# Side-chain swaps in an antibody against an ArsR-type protein

A glutamate on a loop of the target, an HTH arsR-type domain-containing protein from Pseudomonadota, sat where the two chains of an antibody Fv met, paired with an arginine from each. None of the antibodies described here was made or assayed, so all structures and binding outcomes are predictions.

Target sequence: MRPYKHPAADEFLLERVLYALSDSIRLEIVRHLARVECATCGELDGGRPKSTVSHHFKVLREAGLVLTESTGTSHMNTLRRADIESRFPGLLTAILSQAESFSPPSKKAA

Starting antibody: VH: QVQLVQSGAEVKKPGSSVKVSCKASGGSSDAQLISWVRQAPGQGLEYLGWIATSYGRKKYNEKFKGRVTITADKSTSTAYMELSSLRSEDTAVYYCARREYPGDDGKESEYWGQGTMVTVSS VL: DVVMTQSPLSLPVTLGQPASISCRSSQSLLSSYGYNYLYWFQQRPGQSPRRLIYKASNRDSGVPDRFSGSGSGTDFTLKISRVEAEDVGVYYCMQGLYGPRTFGQGTKLEIK

Predicted complex (target, then binder):
């Protein structure tokens, strides 16, 4: 079982945060986690292969955007919004206030 | 089995504050999701906000305009809800609820405290 | 805020008969991930609320299988296949997709 790596807030790099958010899949994950209290990786897979979803969450965790924790019987993901905002004031708020949304699942070609 | 025990009933004057506690016994000591909901006499349910205890990530119902503060102390398994600048319309039963997340079988559960009556009168 | 509208508001039912409660949301609760963020709660007389159903159709642990949830988007239903005396109380739907989370006005289930 791989341990989850989460950087401390003073280790966040702006370019890694921007890179993590430059992908439409990862941006929608972050937008969704801003609305709900938490979610499993399975709830956020969008019908994609496990390896693809695992990569997206790794990128998000390493940027400092997502915390993944075990709660005994499951793995839950939450948005590290306060930590990102403390390091980069206003950044995530500005990004999340934009009117873009993830397209419905029909966007994926069969 | 998770059991949530809330602090006792309170009678408050307008303009004061109240802090309700919610102590959990049983369940995991890992990250928890604690929600607060209130119910005025004879009325429905109203959501106040929630806290994820590991990082203290919180979300409040903006209706309360910063009057509500939700905190948690993991060492005592206790969550707190504080409501300031009390008004008569804040008279209600205040509930805490704790979510247990699904394991491999995907089943969730949610446990509720007994409720704390807060009465605001002059 | 998302408005949740329940129907009926009062539901007298004969013991052993089915019961059905509708909940309508002013906005779709279906996320781009295919989950409906709709929840059902039961509040027995003099007791705390208890969650019965999460994400539209999943029973919480310990909830009898006579309770079922269905629906998608804006229209949802809670069904009780055979009403028992212990089912008396008020039933609430709640949406959990848009902040603040909001409840329906409640449906009072009574035995006639």
């Amino acid at each position: 079982m791989r341990p989850y790596k989460h950087p401390a807030a003073d280790e966040f790099l702006l370019e890694r945060v921007l890179y993590a958010l430059s992908d439409s899949i990862r941006l929608e994950i972050v937008r969704h986690l801003a609305r709900v209290e938490c979610a499993t990786c399975g709830e956020l897979d969008g019908g994609r292969p496990k390896s693809t979803v695992s990569h997206h969450f790794k990128v998000l965790r390493e940027a400092g955007l997502v915390l993944t924790e075990s709660t005994g019987t499951s793995h839950m993901n939450t948005l590290r919004r306060a930590d990102i905002e403390s390091r980069f004031p206003g950044l995530l708020t500005a990004i999340l206030s934009q009117a873009e949304s993830f397209s419905p699942p029909s966007k994926k070609a069969a | 089995q998770v059991q949530l025990v809330q602090s006792g009933a309170e009678v408050k004057k307008p303009g004061s504050s109240v802090k309700v506690s919610c102590k959990a016994s049983g369940g995991s000591s890992d990250a928890q999701l604690i929600s607060w909901v209130r119910q005025a006499p004879g009325q429905g349910l109203e959501y106040l906000g929630w806290i994820a205890t590991s990082y203290g990530r919180k979300k409040y119902n903006e209706k309360f305009k910063g009057r509500v503060t939700i905190t948690a102390d993991k060492s005592t398994s206790t969550a707190y809800m504080e409501l300031s600048s009390l008004r008569s319309e804040d008279t209600a039963v205040y509930y805490c609820a704790r979510r247990e997340y699904p394991g491999d079988d995907g089943k969730e559960s949610e446990y509720w405290g007994q409720g704390t009556m807060v009465t605001v009168s002059s | 805020d998302v408005v949740m509208t329940q129907s009926p508001l009062s539901l007298p039912v004969t013991l052993g008969q089915p019961a059905s409660i509708s909940c309508r949301s002013s906005q779709s609760l279906l996320s781009s991930y295919g989950y409906n963020y709709l929840y059902w709660f039961q509040q027995r007389p003099g007791q705390s609320p208890r969650r019965l159903i999460y994400k539209a159709s999943n029973r919480d642990s310990g909830v009898p299988d006579r309770f079922s949830g269905s629906g998608s988007g804006t229209d949802f239903t809670l069904k009780i296949s055979r009403v028992e005396a212990e089912d008396v109380g008020v039933y609430y739907c709640m949406q959990g997709l848009y902040g603040p989370r909001t409840f329906g006005q409640g449906t009072k289930l009574e035995i006639k």

Numbering is sequential along each chain. Antibody residues are marked heavy or light, and unmarked residues belong to the target.

That glutamate, Glu37, formed salt bridges with heavy Arg99 and light Arg101. To one side, the heavy chain covered the target's strands around Glu69 and Met76. To the other, the light chain lay against the helices bearing His32 and Glu43. Each mutant was built on the current lead, the best design up to that point, and compared with it.

## 1. Heavy Leu33His/Arg99Thr

Heavy Leu33 in CDR-H1 rested against Glu37 and Cys38, while heavy Arg99 in CDR-H3 paired with Glu37. The mutant was predicted to be a far weaker binder than the starting design, which remained the lead. It could not be placed reliably on the target. Removing a countercharge and a nonpolar neighbor together probably left the glutamate poorly accommodated.

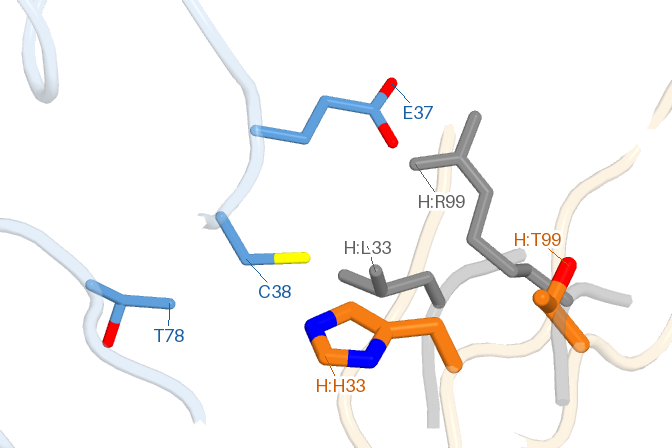
Heavy Leu33His/Arg99Thr near Glu37, Cys38 and Thr78, with old side chains gray, new ones orange and target residues blue. These views use one predicted model apiece and draw its polar contacts as dashes; only those that persist from model to model count as bonds in the text.

## 2. Heavy Gly103Ile/light Tyr37Leu

The backbone of heavy Gly103 in CDR-H3 hydrogen-bonded to Thr73. Light Tyr37 in CDR-L1 bonded to His32 and leaned on it and Val36. With both swaps, the mutant was expected to fall short of the current lead. Its binding geometry was uncertain, but leucine lacks tyrosine's hydroxyl and ring, so a poorer fit with His32 may have contributed.

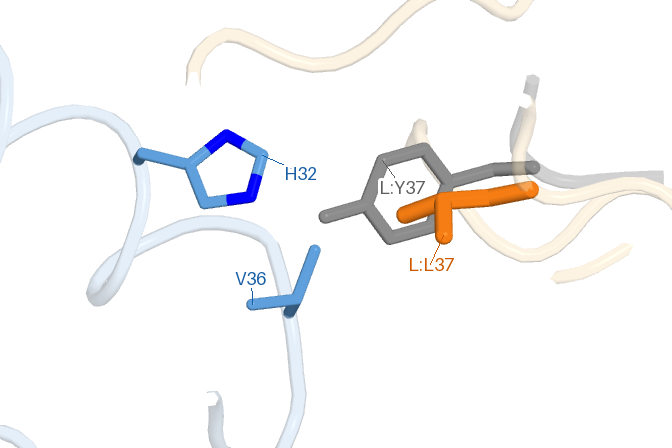
Light Tyr37Leu, laid onto the earlier design's pose, beside His32 and Val36.

## 3. Heavy Leu33Gly/Trp50Lys

Heavy Leu33 and heavy Trp50, in CDR-H2, both pressed against Glu37, the leucine also reaching Cys38. Computed binding was judged far worse, and no dependable complex emerged. Although lysine might seem a natural partner for glutamate, its charge apparently could not make up for losing two large packing surfaces.

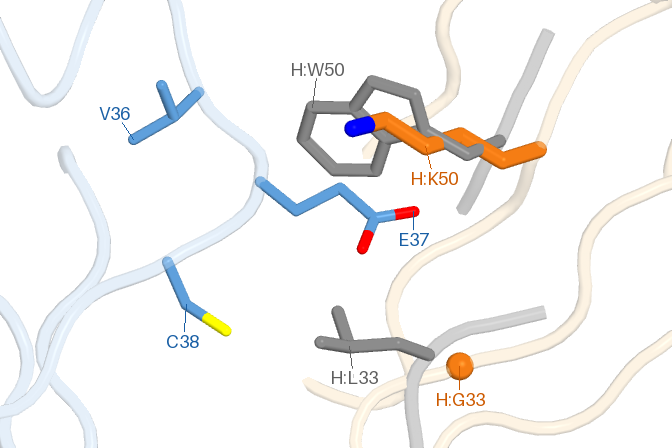
Heavy Leu33Gly/Trp50Lys beside Val36, Glu37 and Cys38.

## 4. Heavy Ser54Leu/Gly103Ser

Heavy Ser54 in CDR-H2 hydrogen-bonded to Glu69, and heavy Gly103 held Thr73 through its backbone. The pair seemed to enhance predicted affinity, and this mutant became the current lead.

Heavy Leu54 now lay against Glu69, while heavy Ser103 only grazed Thr73 and Ser74. Heavy Tyr101 gained a hydrogen bond to Glu69, and heavy Arg57 reached Arg80 and Asp83, though some packing from Val36 to Cys38 was lost. The benefit may have come from this wider adjustment, and neither swap can be credited alone.

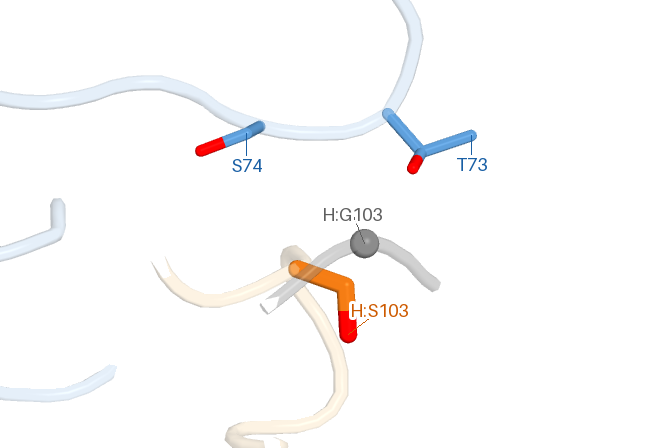
Heavy Gly103Ser next to Thr73 and Ser74.

## 5. Heavy Tyr101Phe/light Leu97Tyr

Heavy Tyr101 in CDR-H3 bonded to Glu69 and packed against it, Thr71 and Met76. Light Leu97 in CDR-L3 skimmed His32, Arg35 and Val36. Modelled binding was tentatively rated as reduced. Heavy Phe101 kept only Met76, light Tyr97 settled on Arg35, and heavy Arg57 let go of Leu67, Arg80 and Asp83. These losses probably outweighed the new packing, though either swap could have caused them.

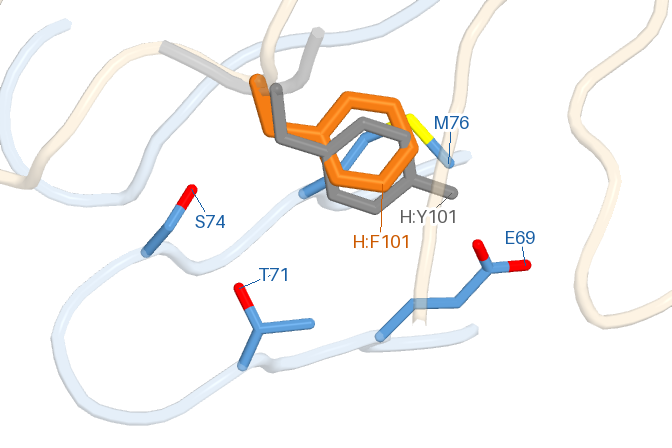
Heavy Tyr101Phe among Glu69, Thr71, Ser74 and Met76.

## 6. Heavy Ser35Glu/Leu54Ala

Heavy Ser35 in CDR-H1 had no lasting contact with the target, and heavy Leu54 rested on Glu69. The mutant was predicted to bind far more weakly than the current lead. With no trustworthy pose, the cause remained uncertain, but an added carboxylate near the pocket holding Glu37 could have repelled that residue.

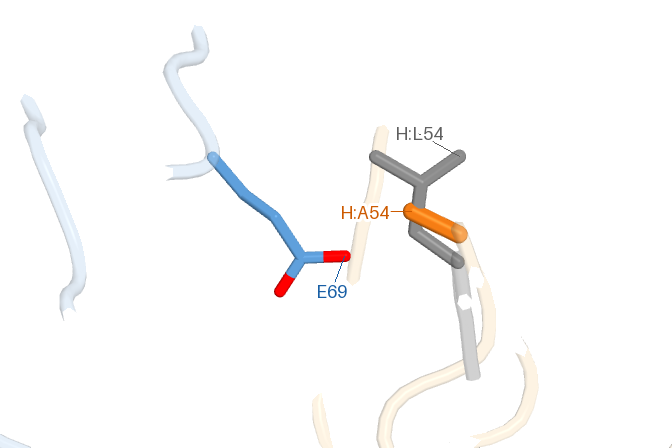
Heavy Leu54Ala opposite Glu69.

## 7. Heavy Leu54Ser/Lys107Glu

Heavy Leu54, lying on Glu69, went back to serine, while heavy Lys107 in CDR-H3, which had no steady partner, reversed its charge. The mutant was expected to roughly equal the current lead and was not carried forward. Heavy Ser54 regained its hydrogen bond to Glu69, and heavy Tyr101 traded Glu69 for Cys38 and Thr40. Heavy Glu107 stayed unengaged. Glu69 thus appeared to accept either packing or a hydrogen bond here.

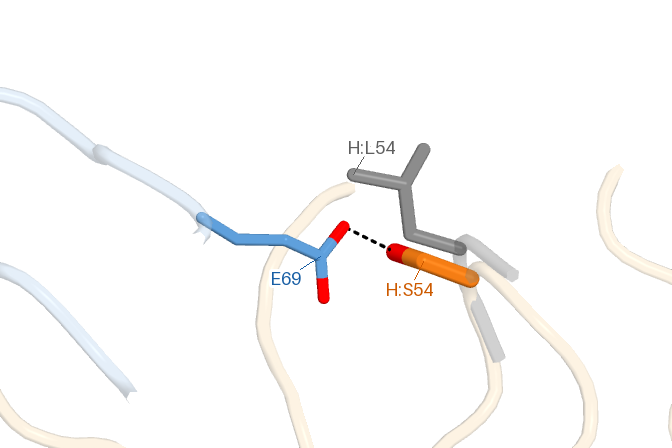
Heavy Leu54Ser opposite Glu69.

## 8. Heavy Leu33Phe/Ser103Leu

In the current lead, heavy Leu33 packed against Cys38, and heavy Ser103 brushed Thr73 and Ser74. The mutant's computed binding was judged worse. Heavy Phe33 covered Glu37 and Cys38, and heavy Leu103 met Thr73, but contacts elsewhere with Thr40, Glu43 and Leu67 disappeared. The larger side chains may have gained local packing by displacing their neighbors.

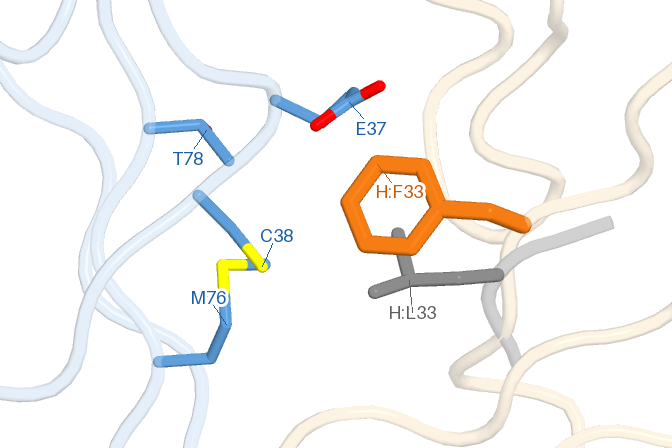
Heavy Leu33Phe near Glu37, Cys38, Met76 and Thr78.

## 9. Heavy Arg57Asn/Tyr101Phe

Heavy Arg57 in CDR-H2 lay along Leu67 and Arg80 and formed a salt bridge with Asp83. Heavy Tyr101 bonded to Glu69 and also touched Thr71 and Met76. These swaps seemed to raise predicted affinity, and both entered the current lead.

Heavy Asn57 hydrogen-bonded to Thr78 and the backbone of Leu79, while heavy Phe101 nestled among Cys38, Thr40, Thr71 and Met76. A short amide plausibly suited the strand's polar groups, and a plain ring the uncharged patch. Heavy Tyr101Phe had also appeared in the weaker mutant 5, so the accompanying swap evidently mattered.

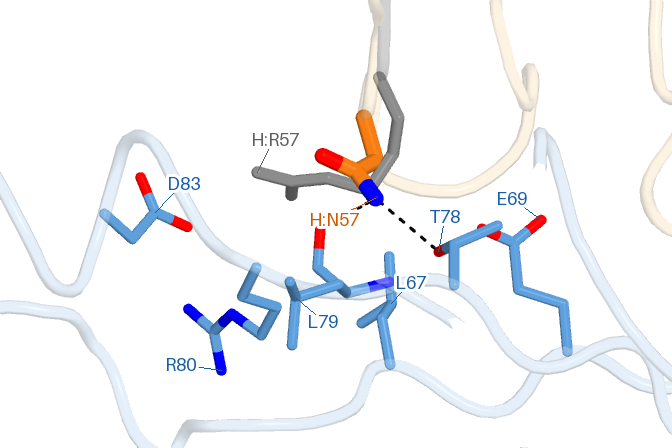
Heavy Arg57Asn with Leu67, Thr78, Leu79, Arg80 and Asp83.

## 10. Heavy Leu33His/Phe101Val

Heavy Leu33 now touched Glu37 and Met76, and heavy Phe101 spanned Cys38, Thr40, Thr71 and Met76. Binding after these swaps was, by prediction, greatly reduced. Heavy His33 packed only against Cys38, and heavy Val101 only against Ser74. Both had left Met76, and a new salt bridge from heavy Arg99 to Glu43 apparently could not replace that nonpolar contact.

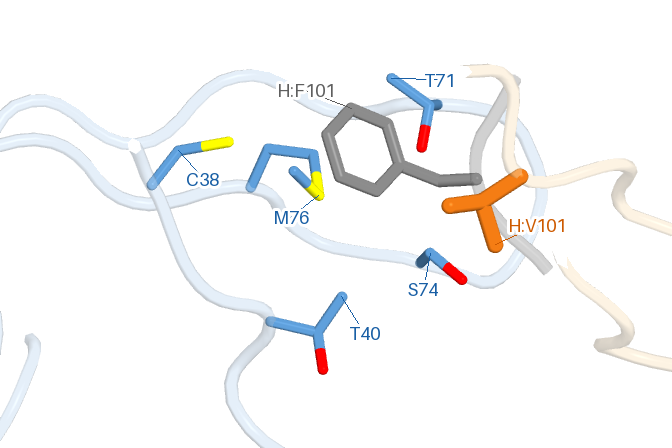
Heavy Phe101Val among Cys38, Thr40, Thr71, Ser74 and Met76.

## 11. Heavy Asp30Gly/Pro102Leu

Heavy Asp30 in CDR-H1 sat against Ser70, and the backbone of heavy Pro102 in CDR-H3 bonded to Ser74. This mutant was predicted to be a stronger binder and became the current lead.

Heavy Gly30 and heavy Leu102 scarcely reached Ser70 and Thr73, respectively, so their own contacts explained little. Elsewhere, the backbone of heavy Phe101 took over the bond to Ser74, heavy Leu33 added Cys38, and heavy Tyr47 in the framework packed against Glu37. Freer loops, or less negative charge facing an acidic site, may have helped.

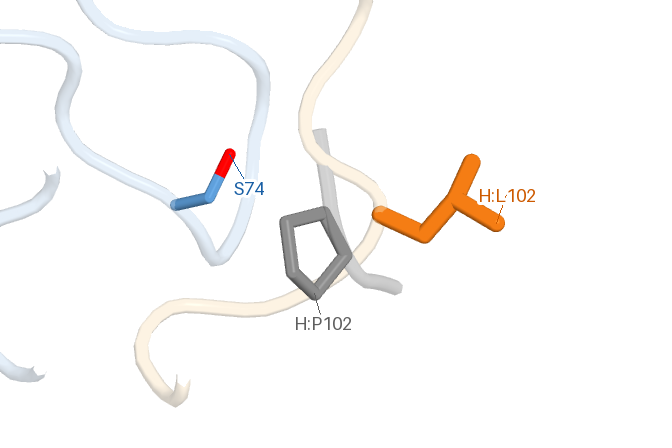
Heavy Pro102Leu beside Ser74.

## 12. Heavy Leu54Asn/Tyr55Asn

Both CDR-H2 residues lay against Glu69, with heavy Tyr55 also covering Leu67. Given two asparagines, the mutant was expected to trail the current lead. Heavy Asn55 kept Leu67 and hydrogen-bonded to Glu69, but heavy Asn54 made only glancing contact, and heavy Leu33 lost Cys38 and Met76. The added hydrogen bonding seemingly did not repay the lost packing.

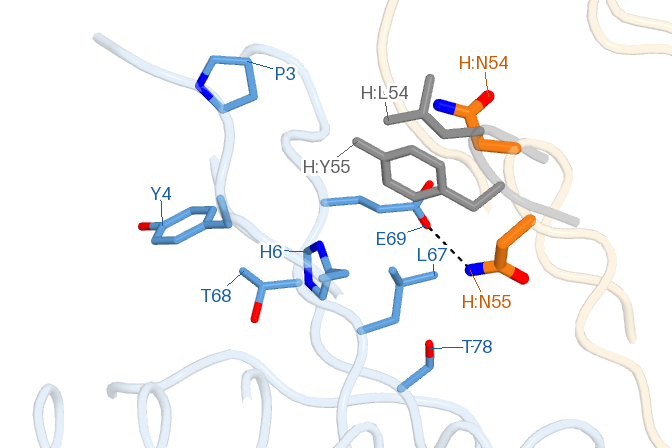
Heavy Leu54Asn/Tyr55Asn near Leu67, Thr68 and Glu69.

## 13. Heavy Ala52Leu/light Leu97Phe

Heavy Ala52 in CDR-H2 only just reached Glu69 and Met76, and light Leu97 sat loosely by His32, Arg35 and Val36. Against the current lead, modelled binding was judged worse. Heavy Leu52 met Cys38 and Thr78, and light Phe97 met Arg35 and Val36. However, heavy Leu33 came away from Cys38 and Met76, and heavy Tyr47 from Glu37, suggesting that filling apparent gaps had crowded existing contacts.

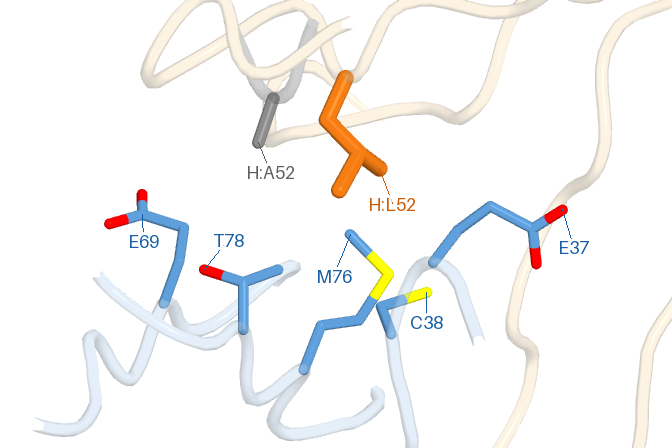
Heavy Ala52Leu with Cys38, Glu69, Met76 and Thr78.

## 14. Heavy Arg99Met/light Gly96Val

Heavy Arg99 paired with Glu37 and lay against Cys38, while light Gly96 in CDR-L3 grazed Val36. The swaps seemed to diminish predicted affinity sharply. Heavy Met99 found no stable partner, light Val96 hardly engaged Arg35 and Val36, and heavy Asp104 lost its backbone bonds to Thr40 and Gly42. As in mutant 1, the missing salt bridge was a likely cause, although neither mutant changed the arginine alone.

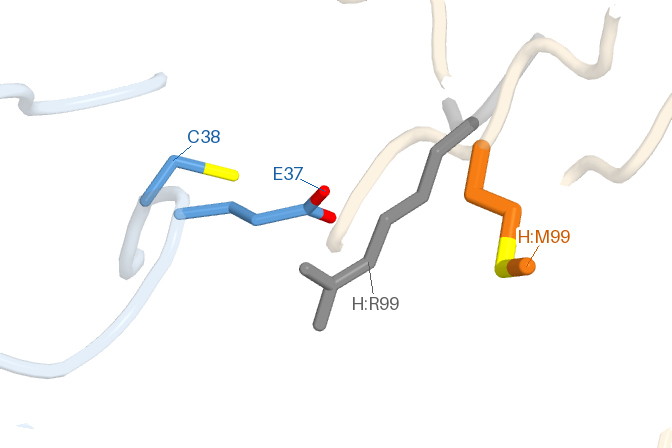
Heavy Arg99Met facing Glu37 and Cys38.

## 15. Heavy Thr53Leu/Asn57Tyr

In CDR-H2, heavy Thr53 brushed Glu69, and heavy Asn57 bonded to Thr78 and Leu79. The tentative prediction was reduced binding. Heavy Leu53 made no consistent contact. Heavy Tyr57 kept the bond to the Leu79 backbone and reached Arg80, but gave up Thr78. That loss, or a nonpolar leucine left without a partner, may have been responsible.

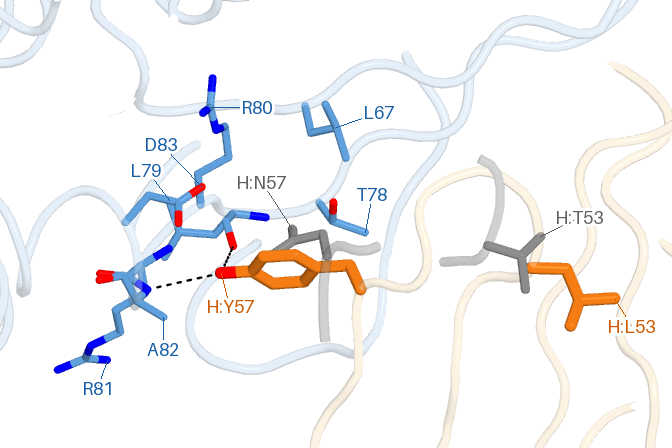
Heavy Thr53Leu/Asn57Tyr shown with Thr78, Leu79 and Arg80.

## 16. Heavy Ala31Val/light Arg101Leu

Heavy Ala31 in CDR-H1 touched Glu69, and light Arg101 in CDR-L3 supplied packing and a salt bridge to Glu37. The mutant was predicted to bind about as well as the current lead, which stayed in place. Heavy Val31 spread across Glu69, Ser70, Thr71 and Met76, and light Leu101 still lay against Glu37. Either this salt bridge was dispensable or the valine's extra packing offset its loss.

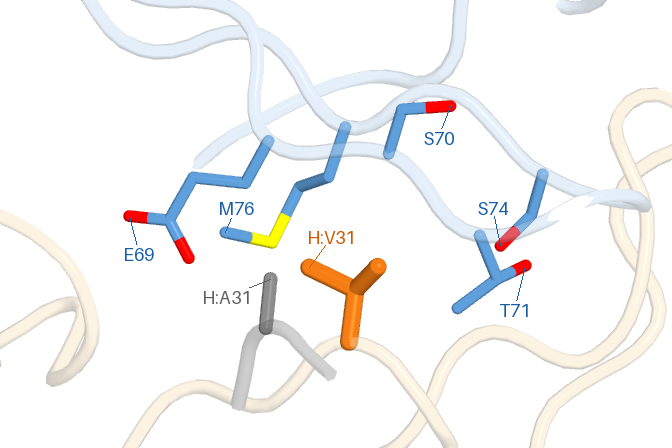
Heavy Ala31Val beside Glu69, Ser70, Thr71 and Met76.

## 17. Light Ser31Gln/Ser32Glu

In CDR-L1, light Ser31 skimmed the target's His32, and light Ser32 hydrogen-bonded to Glu28. With these swaps, binding was expected to fall below that of the current lead. Light Gln31 packed against His32, but light Glu32 brought its negative charge close to Glu28, and bonds to the backbones of Ile29 and Arg35 were lost. Repulsion between the glutamates was a plausible cause.

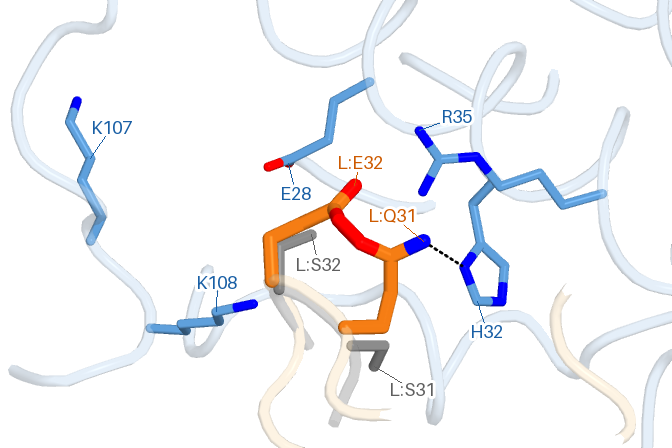
Light Ser31Gln/Ser32Glu near the target's Glu28, His32 and Arg35.

## The resulting antibody

The best design overall was mutant 11, predicted to bind far better than the start. It carried heavy Asp30Gly/Ser54Leu/Arg57Asn/Tyr101Phe/Pro102Leu/Gly103Ser, accumulated through mutants 4, 9 and 11, with the light chain unchanged. Its interface was modelled with confidence.

Final antibody: VH: QVQLVQSGAEVKKPGSSVKVSCKASGGSSGAQLISWVRQAPGQGLEYLGWIATLYGNKKYNEKFKGRVTITADKSTSTAYMELSSLRSEDTAVYYCARREFLSDDGKESEYWGQGTMVTVSS VL: DVVMTQSPLSLPVTLGQPASISCRSSQSLLSSYGYNYLYWFQQRPGQSPRRLIYKASNRDSGVPDRFSGSGSGTDFTLKISRVEAEDVGVYYCMQGLYGPRTFGQGTKLEIK

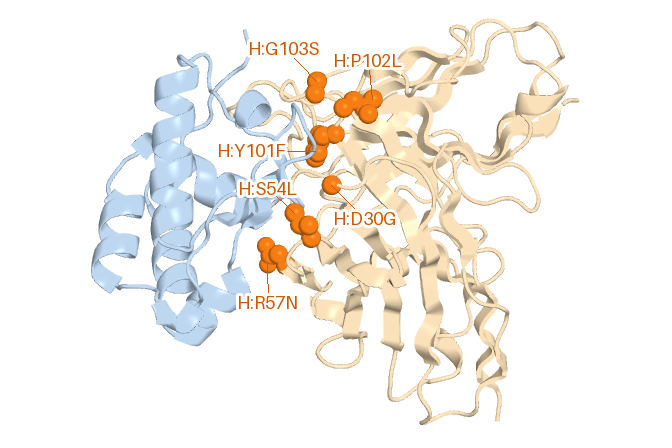
The final complex, with the target pale blue, the antibody pale orange and side chains that differ from the start as orange spheres.

## What this target wants from a binder

Because the swaps came in pairs, preferences at single positions remain inferences. Around Glu37, the predictions favored arginine at heavy 99 for charge pairing, with leucine at heavy 33 and tryptophan at heavy 50 for packing. Heavy Ser35 and heavy Tyr47 added hydrogen bonds in the final model. Light Arg101 appeared more replaceable, at least alongside heavy Val31.

Along the strands, the predictions favored an aromatic ring at heavy 101 over Cys38 and Met76, a short amide at heavy 57 for Thr78 and Leu79, and tyrosine at heavy 55 against Leu67. Heavy 54 appeared to accept leucine or serine, and heavy Gly30 and heavy Leu102 were favored together despite little direct contact. On the helical side, the preferred designs kept light Tyr37 against His32 and the small, neutral light Ser32 beside Glu28.

The predictions argued against placing acids near Glu28 or Glu37, stripping the packing from Glu37 and Met76, and adding bulk at heavy 33, heavy 52 or light 97, where new contacts came with losses elsewhere.